Student: The target is a glutaredoxin domain-containing protein from bacteria, and the binder is a nanobody. I number residues sequentially along each chain.
Target sequence: MAGDKPIVYTLPDCPTCLKLKLAWRRRGQPFEERMVSQRQDWLNEALALADTVPIIVWPDGRVEVGFEGEEG
Starting binder sequence: QVKLEESGGGSVQAGGSLRLSCAASGHTLSNSNVGWFRQVPGKEREGVARIRVRDGTTWYADSVRDRFTISQDNAKNTVYLQMNSLKLEDTAIYYCTLFLGSRLDDWSSAVVWGQGTQVTVSS

Here is the predicted structure of the unmutated complex.
Amino acid sequence: MAGDKPIVYTLPDCPTCLKLKLAWRRRGQPFEERMVSQRQDWLNEALALADTVPIIVWPDGRVEVGFEGEEG
Amino acid sequence: QVKLEESGGGSVQAGGSLRLSCAASGHTLSNSNVGWFRQVPGKEREGVARIRVRDGTTWYADSVRDRFTISQDNAKNTVYLQMNSLKLEDTAIYYCTLFLGSRLDDWSSAVVWGQGTQVTVSS
Repeated sequence: MAGDKPIVYTLPDCPTCLKLKLAWRRRGQPFEERMVSQRQDWLNEALALADTVPIIVWPDGRVEVGFEGEEG
Repeated sequence: QVKLEESGGGSVQAGGSLRLSCAASGHTLSNSNVGWFRQVPGKEREGVARIRVRDGTTWYADSVRDRFTISQDNAKNTVYLQMNSLKLEDTAIYYCTLFLGSRLDDWSSAVVWGQGTQVTVSS
């Protein structure tokens, strides 16, 4: 949490992840995407947090799973 | 590092039973989506059974429904696949898999795979 922006854990074939990224890019919400298929350490982080993507970790440490009531 | 290790494979006559185990290290399965794929060499892999551990919901392929049961033992950090009334067509390599997805019919959310265990059913 060195930055002021949330981290989002995603998978490439995750419709809810795509909705989140589109919505946040449109409104100018900065975020760091961690696509868990690309790095083992990101996968390990995500698995410790939840059983589904997207997973949002806010700078204050709050963890949210899903986006607008959807997951996966 | 999350690692899955399958065991319990082997040879069995048709009509027999086997119990596959999937033990996890580096991860506690109690809040996980876990499943089993199988693959016959030269063919596409297929999903067999899946469990969402946080609420106990299960899913089974039609080809194994009523013969296979997926279950979990949280104390042993292990998921099981009980395979009864085995048929020749159940011969395959069976893989334990972790998912990061809530939909049990969405096999694209597979993120960790074991090395596989061979099941051979003979007449």
No binding was measured here: both the structures and the effects of the edits come from a structure prediction model. The starting design is the first template. The first edit is S109D, in CDR3. S109 sits close to the target's L11 without real packing. Is the S109D variant predicted to be a stronger binder than the template?

Tutor: No, weaker, by the prediction. D109 stays at the edge of L11, just as the serine did. Elsewhere, L100 loses its backbone-to-backbone H-bond with the target's V53, and S102 loses its packing against T52. My inference is that the new negative charge finds no polar partner here to repay it. The template stays as it was.

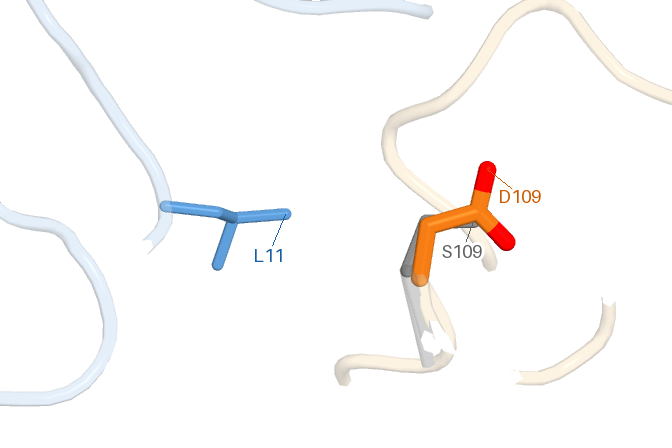
S109D, with the old side chain in gray, the new one in orange and the target's L11 in blue. Dashes in these pictures mark polar contacts in a single prediction; the text counts only contacts that most of the models share.

Student: Next come two CDR3 edits together, L100I and S102T. L100 packs against L47, D51, T52 and V53 and shares a backbone H-bond with V53. S102 H-bonds to E71, and its backbone H-bonds to T52. True or false: the pair is predicted to make the binder a weaker binder of the target.

Tutor: True, it is predicted to become weaker. I100 reaches two more target residues, L11 and A46, but its backbone H-bond with V53 is gone. T102 keeps the H-bond to E71 and loses its contacts with T52. Both new side chains branch close to the backbone, which may disturb those backbone bonds, though that is an inference. The edits came together, so neither can be blamed alone. The template is unchanged.

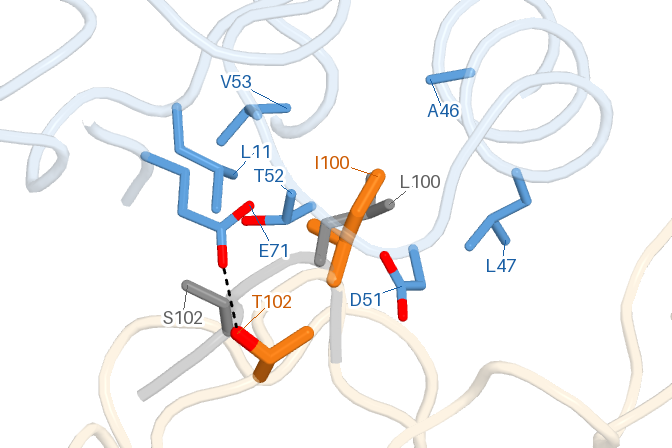
L100I and S102T, near the target's L47, D51, T52, V53 and E71.

Student: Now CDR1, with S32Y and N33K together. S32 only skirts D51, while the side chain of N33 H-bonds to D51's backbone. True or false: this pair is predicted to strengthen binding to the target.

Tutor: False; predicted binding gets much weaker. The model doesn't settle on a reliable placement for the variant, so there are no new contacts to compare. Both replacements are much larger than the originals, so crowding is a reasonable inference, but the two effects can't be separated. The template stays.

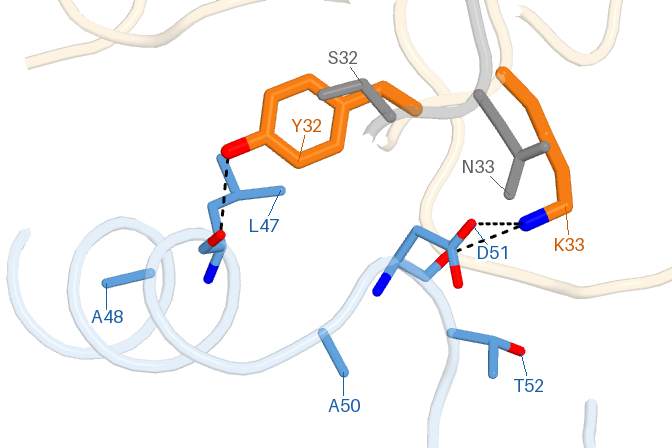
S32Y and N33K, near the target's L47, A48, A50, D51 and T52.

Student: Back to CDR3 for G101K with S102A. G101 has no side chain to offer, only a backbone H-bond with D51. S102 would give up its hydroxyl, which H-bonds to E71. Does predicted binding survive the two edits intact?

Tutor: Yes, and it is predicted to improve. K101 keeps the backbone H-bond with D51, packs against L11, C14 and G72, and its side chain H-bonds to the backbone of D13. A102 loses E71 but keeps its own backbone H-bond to T52. The likely reason is reach: lysine is long enough to use a surface that glycine leaves empty. Still, nothing here isolates either edit. The template now carries K101 and A102.

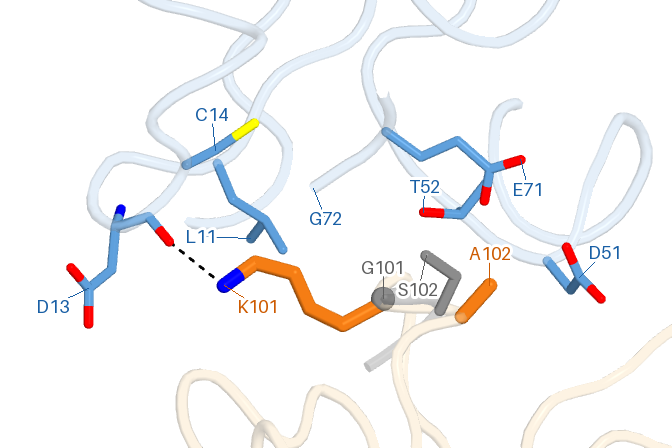
G101K and S102A, near the target's L11, D13, D51, T52 and E71.

Student: On that template, A102I and S109K come together. A102 packs against T52 and H-bonds to it through its backbone, and S109 now packs on L11. Is this binder predicted to be improved by the pair?

Tutor: It appears not; predicted binding worsens greatly. Again the model gives no trustworthy placement, so the contacts can't say why. Isoleucine is much bulkier than alanine, and K109 adds a positive charge to a loop that already has K101. Either could hurt, and the pair can't tell us which. The template holds.

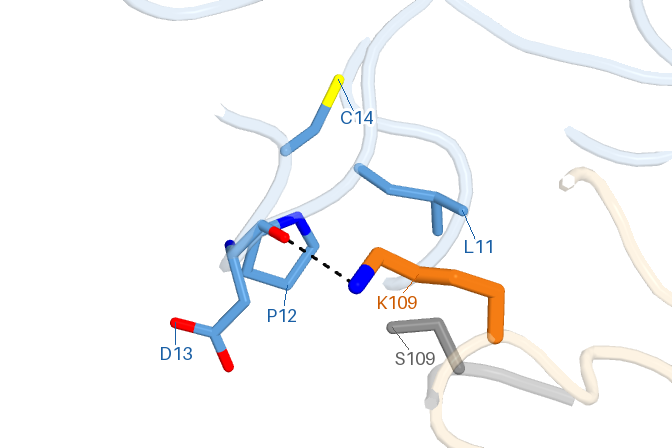
S109K, near the target's L11, P12, D13 and C14.

Student: Then S108N, a single CDR3 edit. S108 H-bonds to D13. Judge the S108N variant: is binding to the target predicted to drop?

Tutor: No, it is predicted to hold steady. N108 loses the H-bond and merely sits near D13. L100 lets go of A46 and S109 of L11, while N33 gains a side-chain H-bond to the backbone of D51. Perhaps the gain offsets the losses. Swapping one small, uncharged polar residue for another is also a mild change. With no improvement, the template keeps S108.

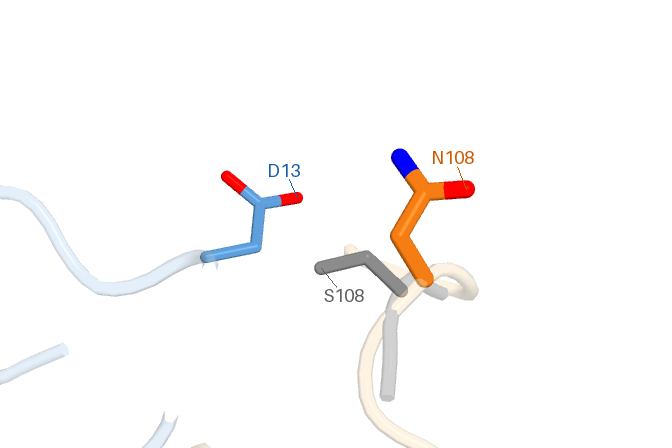
S108N, near the target's D13.

Student: N33T, in CDR1, is next. In this template N33 is only close to D51, with no H-bond. Is the N33T variant predicted to be a stronger binder than the template?

Tutor: No, equivalent, by the prediction. T33 has the same slight contact with D51, and the only other change is that L98 stops packing against L47. Both side chains are small, polar and uncharged, which probably explains why so little changes. The template keeps N33.

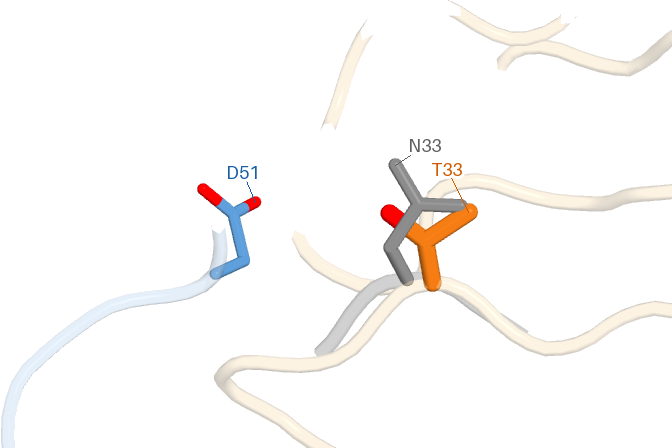
N33T, near the target's D51.

Student: Now S32I and S109K together. S32 lies at the edge of D51, and S109 packs on L11. True or false: this pair is predicted to make the binder a weaker binder of the target.

Tutor: True, it is predicted to become much weaker, even though K109 looks busy. It packs on L11 and C14, and its side chain H-bonds to D13's backbone. I32 makes only slight contact with L47 and D51. N33 gains an H-bond to D51's backbone, while L98 loses L47 and L100 loses A46. These contacts don't explain so large a drop. Repulsion between K109 and K101, which both reach D13, is one possible cause, but S32I clouds the reading. The template stays.

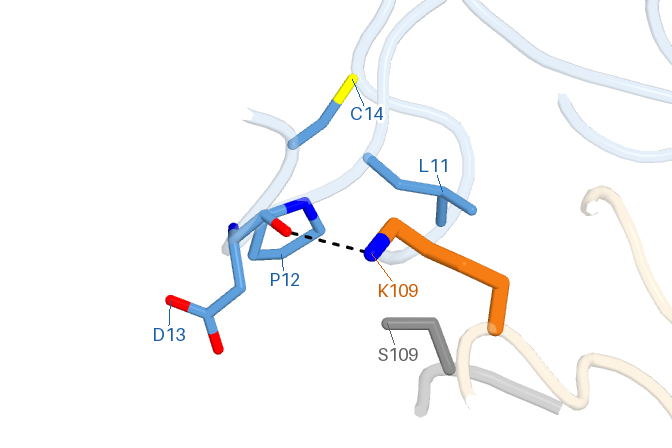
S109K, near the target's L11, P12, D13 and C14.

Student: Here is position 109 on its own, with S109Y. Tyrosine is large and aromatic, and the serine only packs on L11. True or false: S109Y is predicted to strengthen binding to the target.

Tutor: False; predicted binding gets much weaker. Y109 packs on L11, D13, C14 and V53, and its side chain H-bonds to the backbones of D13 and C14. But K101 loses both its packing on L11 and its H-bond to D13's backbone, and L100 loses A46. The inference is that the bulky ring takes the space the lysine was using. The template stays.

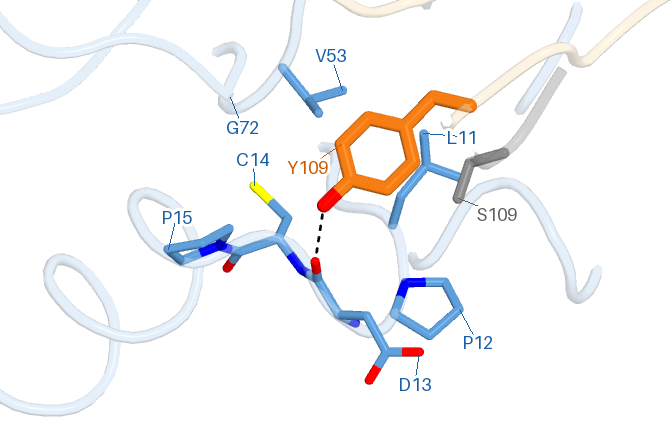
S109Y, near the target's L11, D13, C14 and V53.

Student: Moving to CDR2, the edit is R54Y. R54 packs on D51 and forms salt bridges with D51 and E71. Does predicted binding survive R54Y intact?

Tutor: No, it is predicted to weaken greatly. The variant gets no dependable placement, but what is given up is clear: tyrosine has no positive charge, so it can't form a salt bridge with either acid. That loss is the likely reason. The template keeps R54.

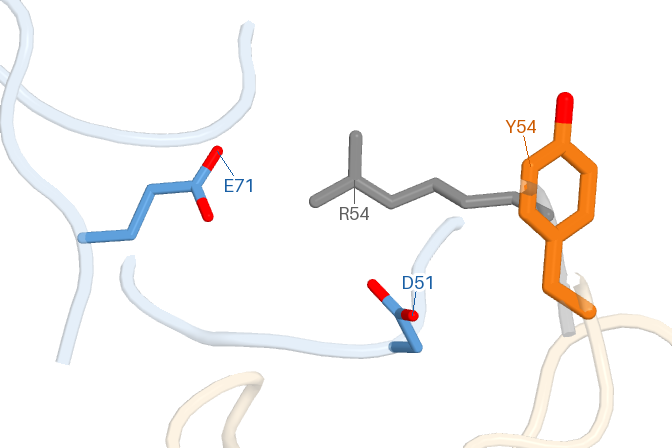
R54Y, near the target's D51 and E71.

Student: L100F puts an aromatic ring in place of the leucine that packs on A46, L47, D51 and V53. Is this binder predicted to be improved by L100F?

Tutor: It appears not; predicted binding worsens greatly. Yet F100 keeps the backbone H-bond with V53 and adds packing on V36, L43, A50, T52 and I55. N33 also gains an H-bond to D51's backbone, and only K101's packing on L11 is lost. The contacts don't explain the result. A ring too bulky for the space is a guess at most. The template keeps L100.

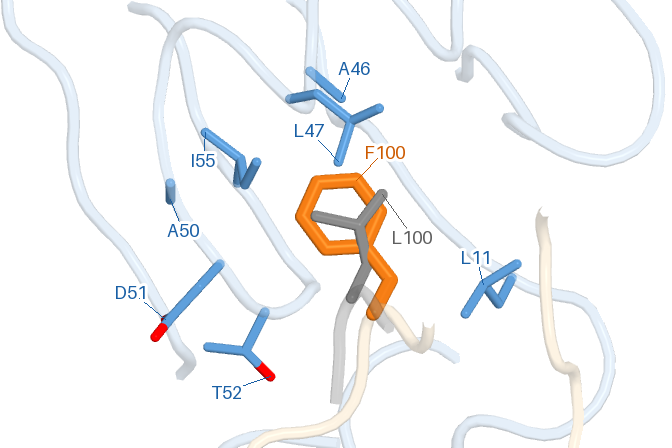
L100F, near the target's L11, A46, L47, D51 and I55.

Student: S109D returns, this time on a template with K101 and A102. S109 packs on L11. Judge the variant: is binding to the target predicted to drop?

Tutor: No, it is predicted to climb. D109 packs on L11, P12 and D13, and its side chain H-bonds to D13's backbone. N33 gains an H-bond to D51's backbone, while L100 loses A46. There is a cost, since D109 and D13 carry like charges close together. The nearby positive K101 may soften it, which would fit the edit failing on the starting design. The template now carries D109.

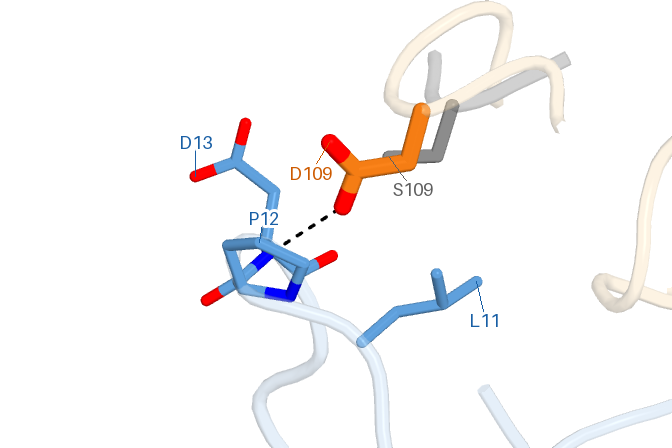
S109D, near the target's L11, P12 and D13.

Student: L100R swaps the leucine for a long, charged side chain. L100 now packs on L47 and D51 and pairs with V53 through the backbone. Is the L100R variant predicted to be a stronger binder than the template?

Tutor: No, much weaker, by the prediction. The model finds no reliable placement for it. The inference is simple: a positive charge is poorly suited to a spot lined with oily residues such as L47. The template keeps L100.

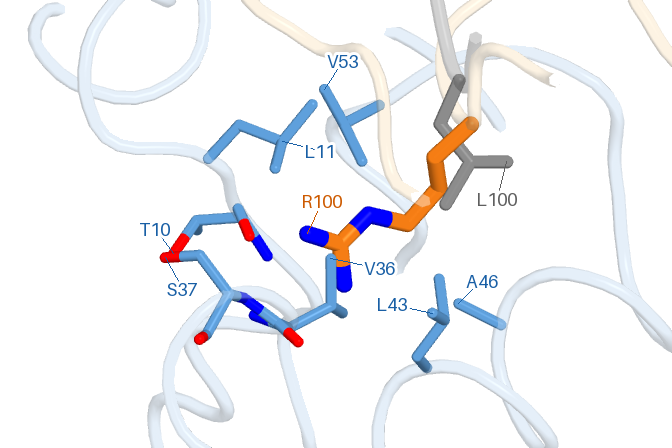
L100R, laid onto the earlier design's pose, near the target's L11, V36, L43, A46 and V53.

Student: Position 32 comes up alone as S32A, which removes a hydroxyl that only skirts D51. True or false: S32A is predicted to make the binder a weaker binder of the target.

Tutor: False, it is predicted to become a stronger binder. A32 itself does little, sitting lightly near L47. The gains are around it: V2's backbone H-bonds to Q40, H27 packs on N44, and N31's side chain H-bonds to L47's backbone. K101 loses its backbone H-bond with D51, and V111 loses L11. A small nonpolar residue may simply suit the edge of L47 better. The template now carries A32.

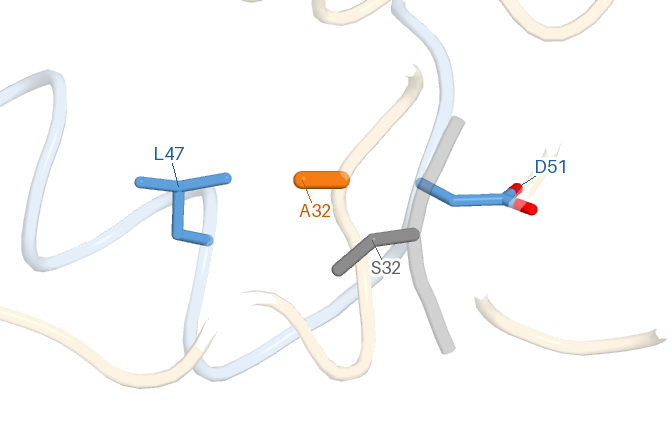
S32A, near the target's L47 and D51.

Student: R103D reverses a charge in CDR3. R103 is only loosely near E71. True or false: R103D is predicted to strengthen binding to the target.

Tutor: False; predicted binding gets weaker. D103 has no lasting contact with the target. K101 regains its backbone H-bond with D51 and V111 regains L11, but V2 loses its H-bond to Q40, L100 loses L43 and V111 loses S37. A negative charge near the acidic E71 is the likely problem. The template keeps R103.

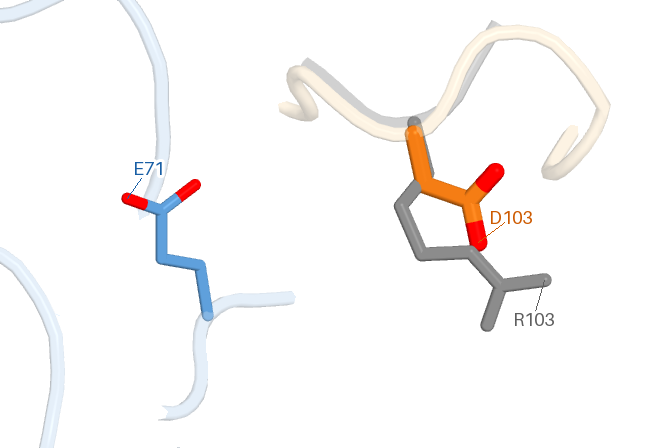
R103D, near the target's E71.

Student: R52Y is in CDR2, where R52 lies close to D51 without a firm contact. Does predicted binding survive R52Y intact?

Tutor: No, it is predicted to weaken greatly, although Y52 H-bonds to D51. V2 and L98 gain packing on L47, and L100 on V53. Against that, V2 loses its H-bond to Q40, H27 its packing on N44, and N31 its H-bond to L47's backbone. Losing a positive charge beside D51 probably matters too. The template keeps R52.

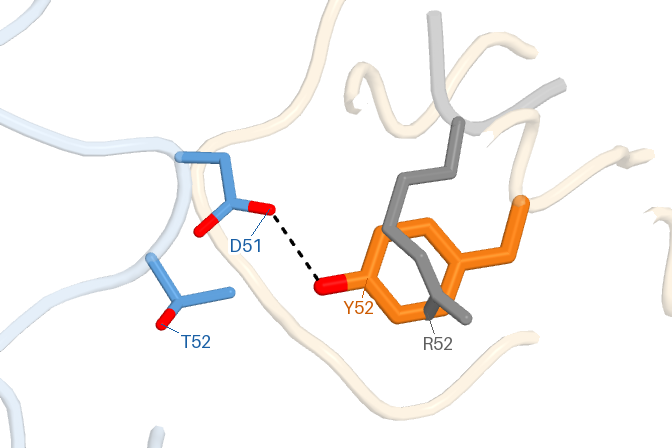
R52Y, near the target's D51 and T52.

Student: H27A trims a CDR1 histidine that packs on N44 and L47 and H-bonds to N44's backbone through its side chain. Is this binder predicted to be improved by H27A?

Tutor: It appears not; predicted binding stays about the same. A27 loses the H-bond and keeps only light contact with N44 and L47. The contacts alone would suggest a loss, so they don't explain the result. Perhaps the histidine's contacts are worth little here. The template keeps H27.

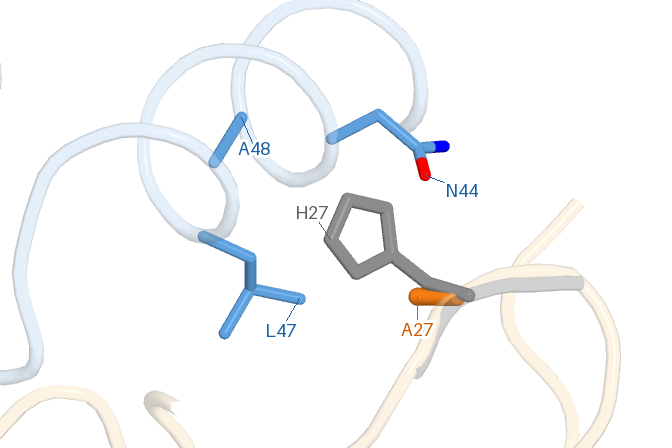
H27A, near the target's N44, L47 and A48.

Student: Which design ends up best, then?

Tutor: The one with S32A, G101K, S102A and S109D, predicted to bind far better than the starting design.
Best design sequence: QVKLEESGGGSVQAGGSLRLSCAASGHTLSNANVGWFRQVPGKEREGVARIRVRDGTTWYADSVRDRFTISQDNAKNTVYLQMNSLKLEDTAIYYCTLFLKARLDDWSDAVVWGQGTQVTVSS

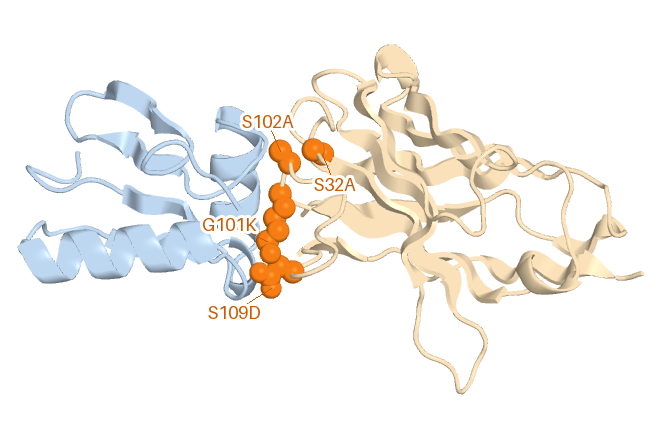
The whole complex, with the target in pale blue, the binder in pale orange and the side chains that differ from the start as orange spheres.

Student: So what does this target want from a binder?

Tutor: The predictions favor leucine at 100, packed on L43, L47 and D51. Phenylalanine and arginine there are much worse, and isoleucine did poorly alongside S102T. They favor positive charge facing the acids D51 and E71: keep R54 and R52, and avoid a negative charge at 103. Near L11 and D13, lysine at 101 with alanine at 102 looks good, though the two were never separated. Aspartate at 109 helps once they are present, but not on the starting design. Avoid tyrosine at 109, and treat lysine there with caution, since it was only tried in pairs that failed. At 32, small and nonpolar alanine is favored, while tyrosine and isoleucine appeared only in failing pairs. Positions 27, 33 and 108 tolerate the small replacements tried singly, so they are less critical. Above all, don't judge an edit by how many contacts it adds: F100 and Y109 both gained plenty, and both were predicted to bind much worse.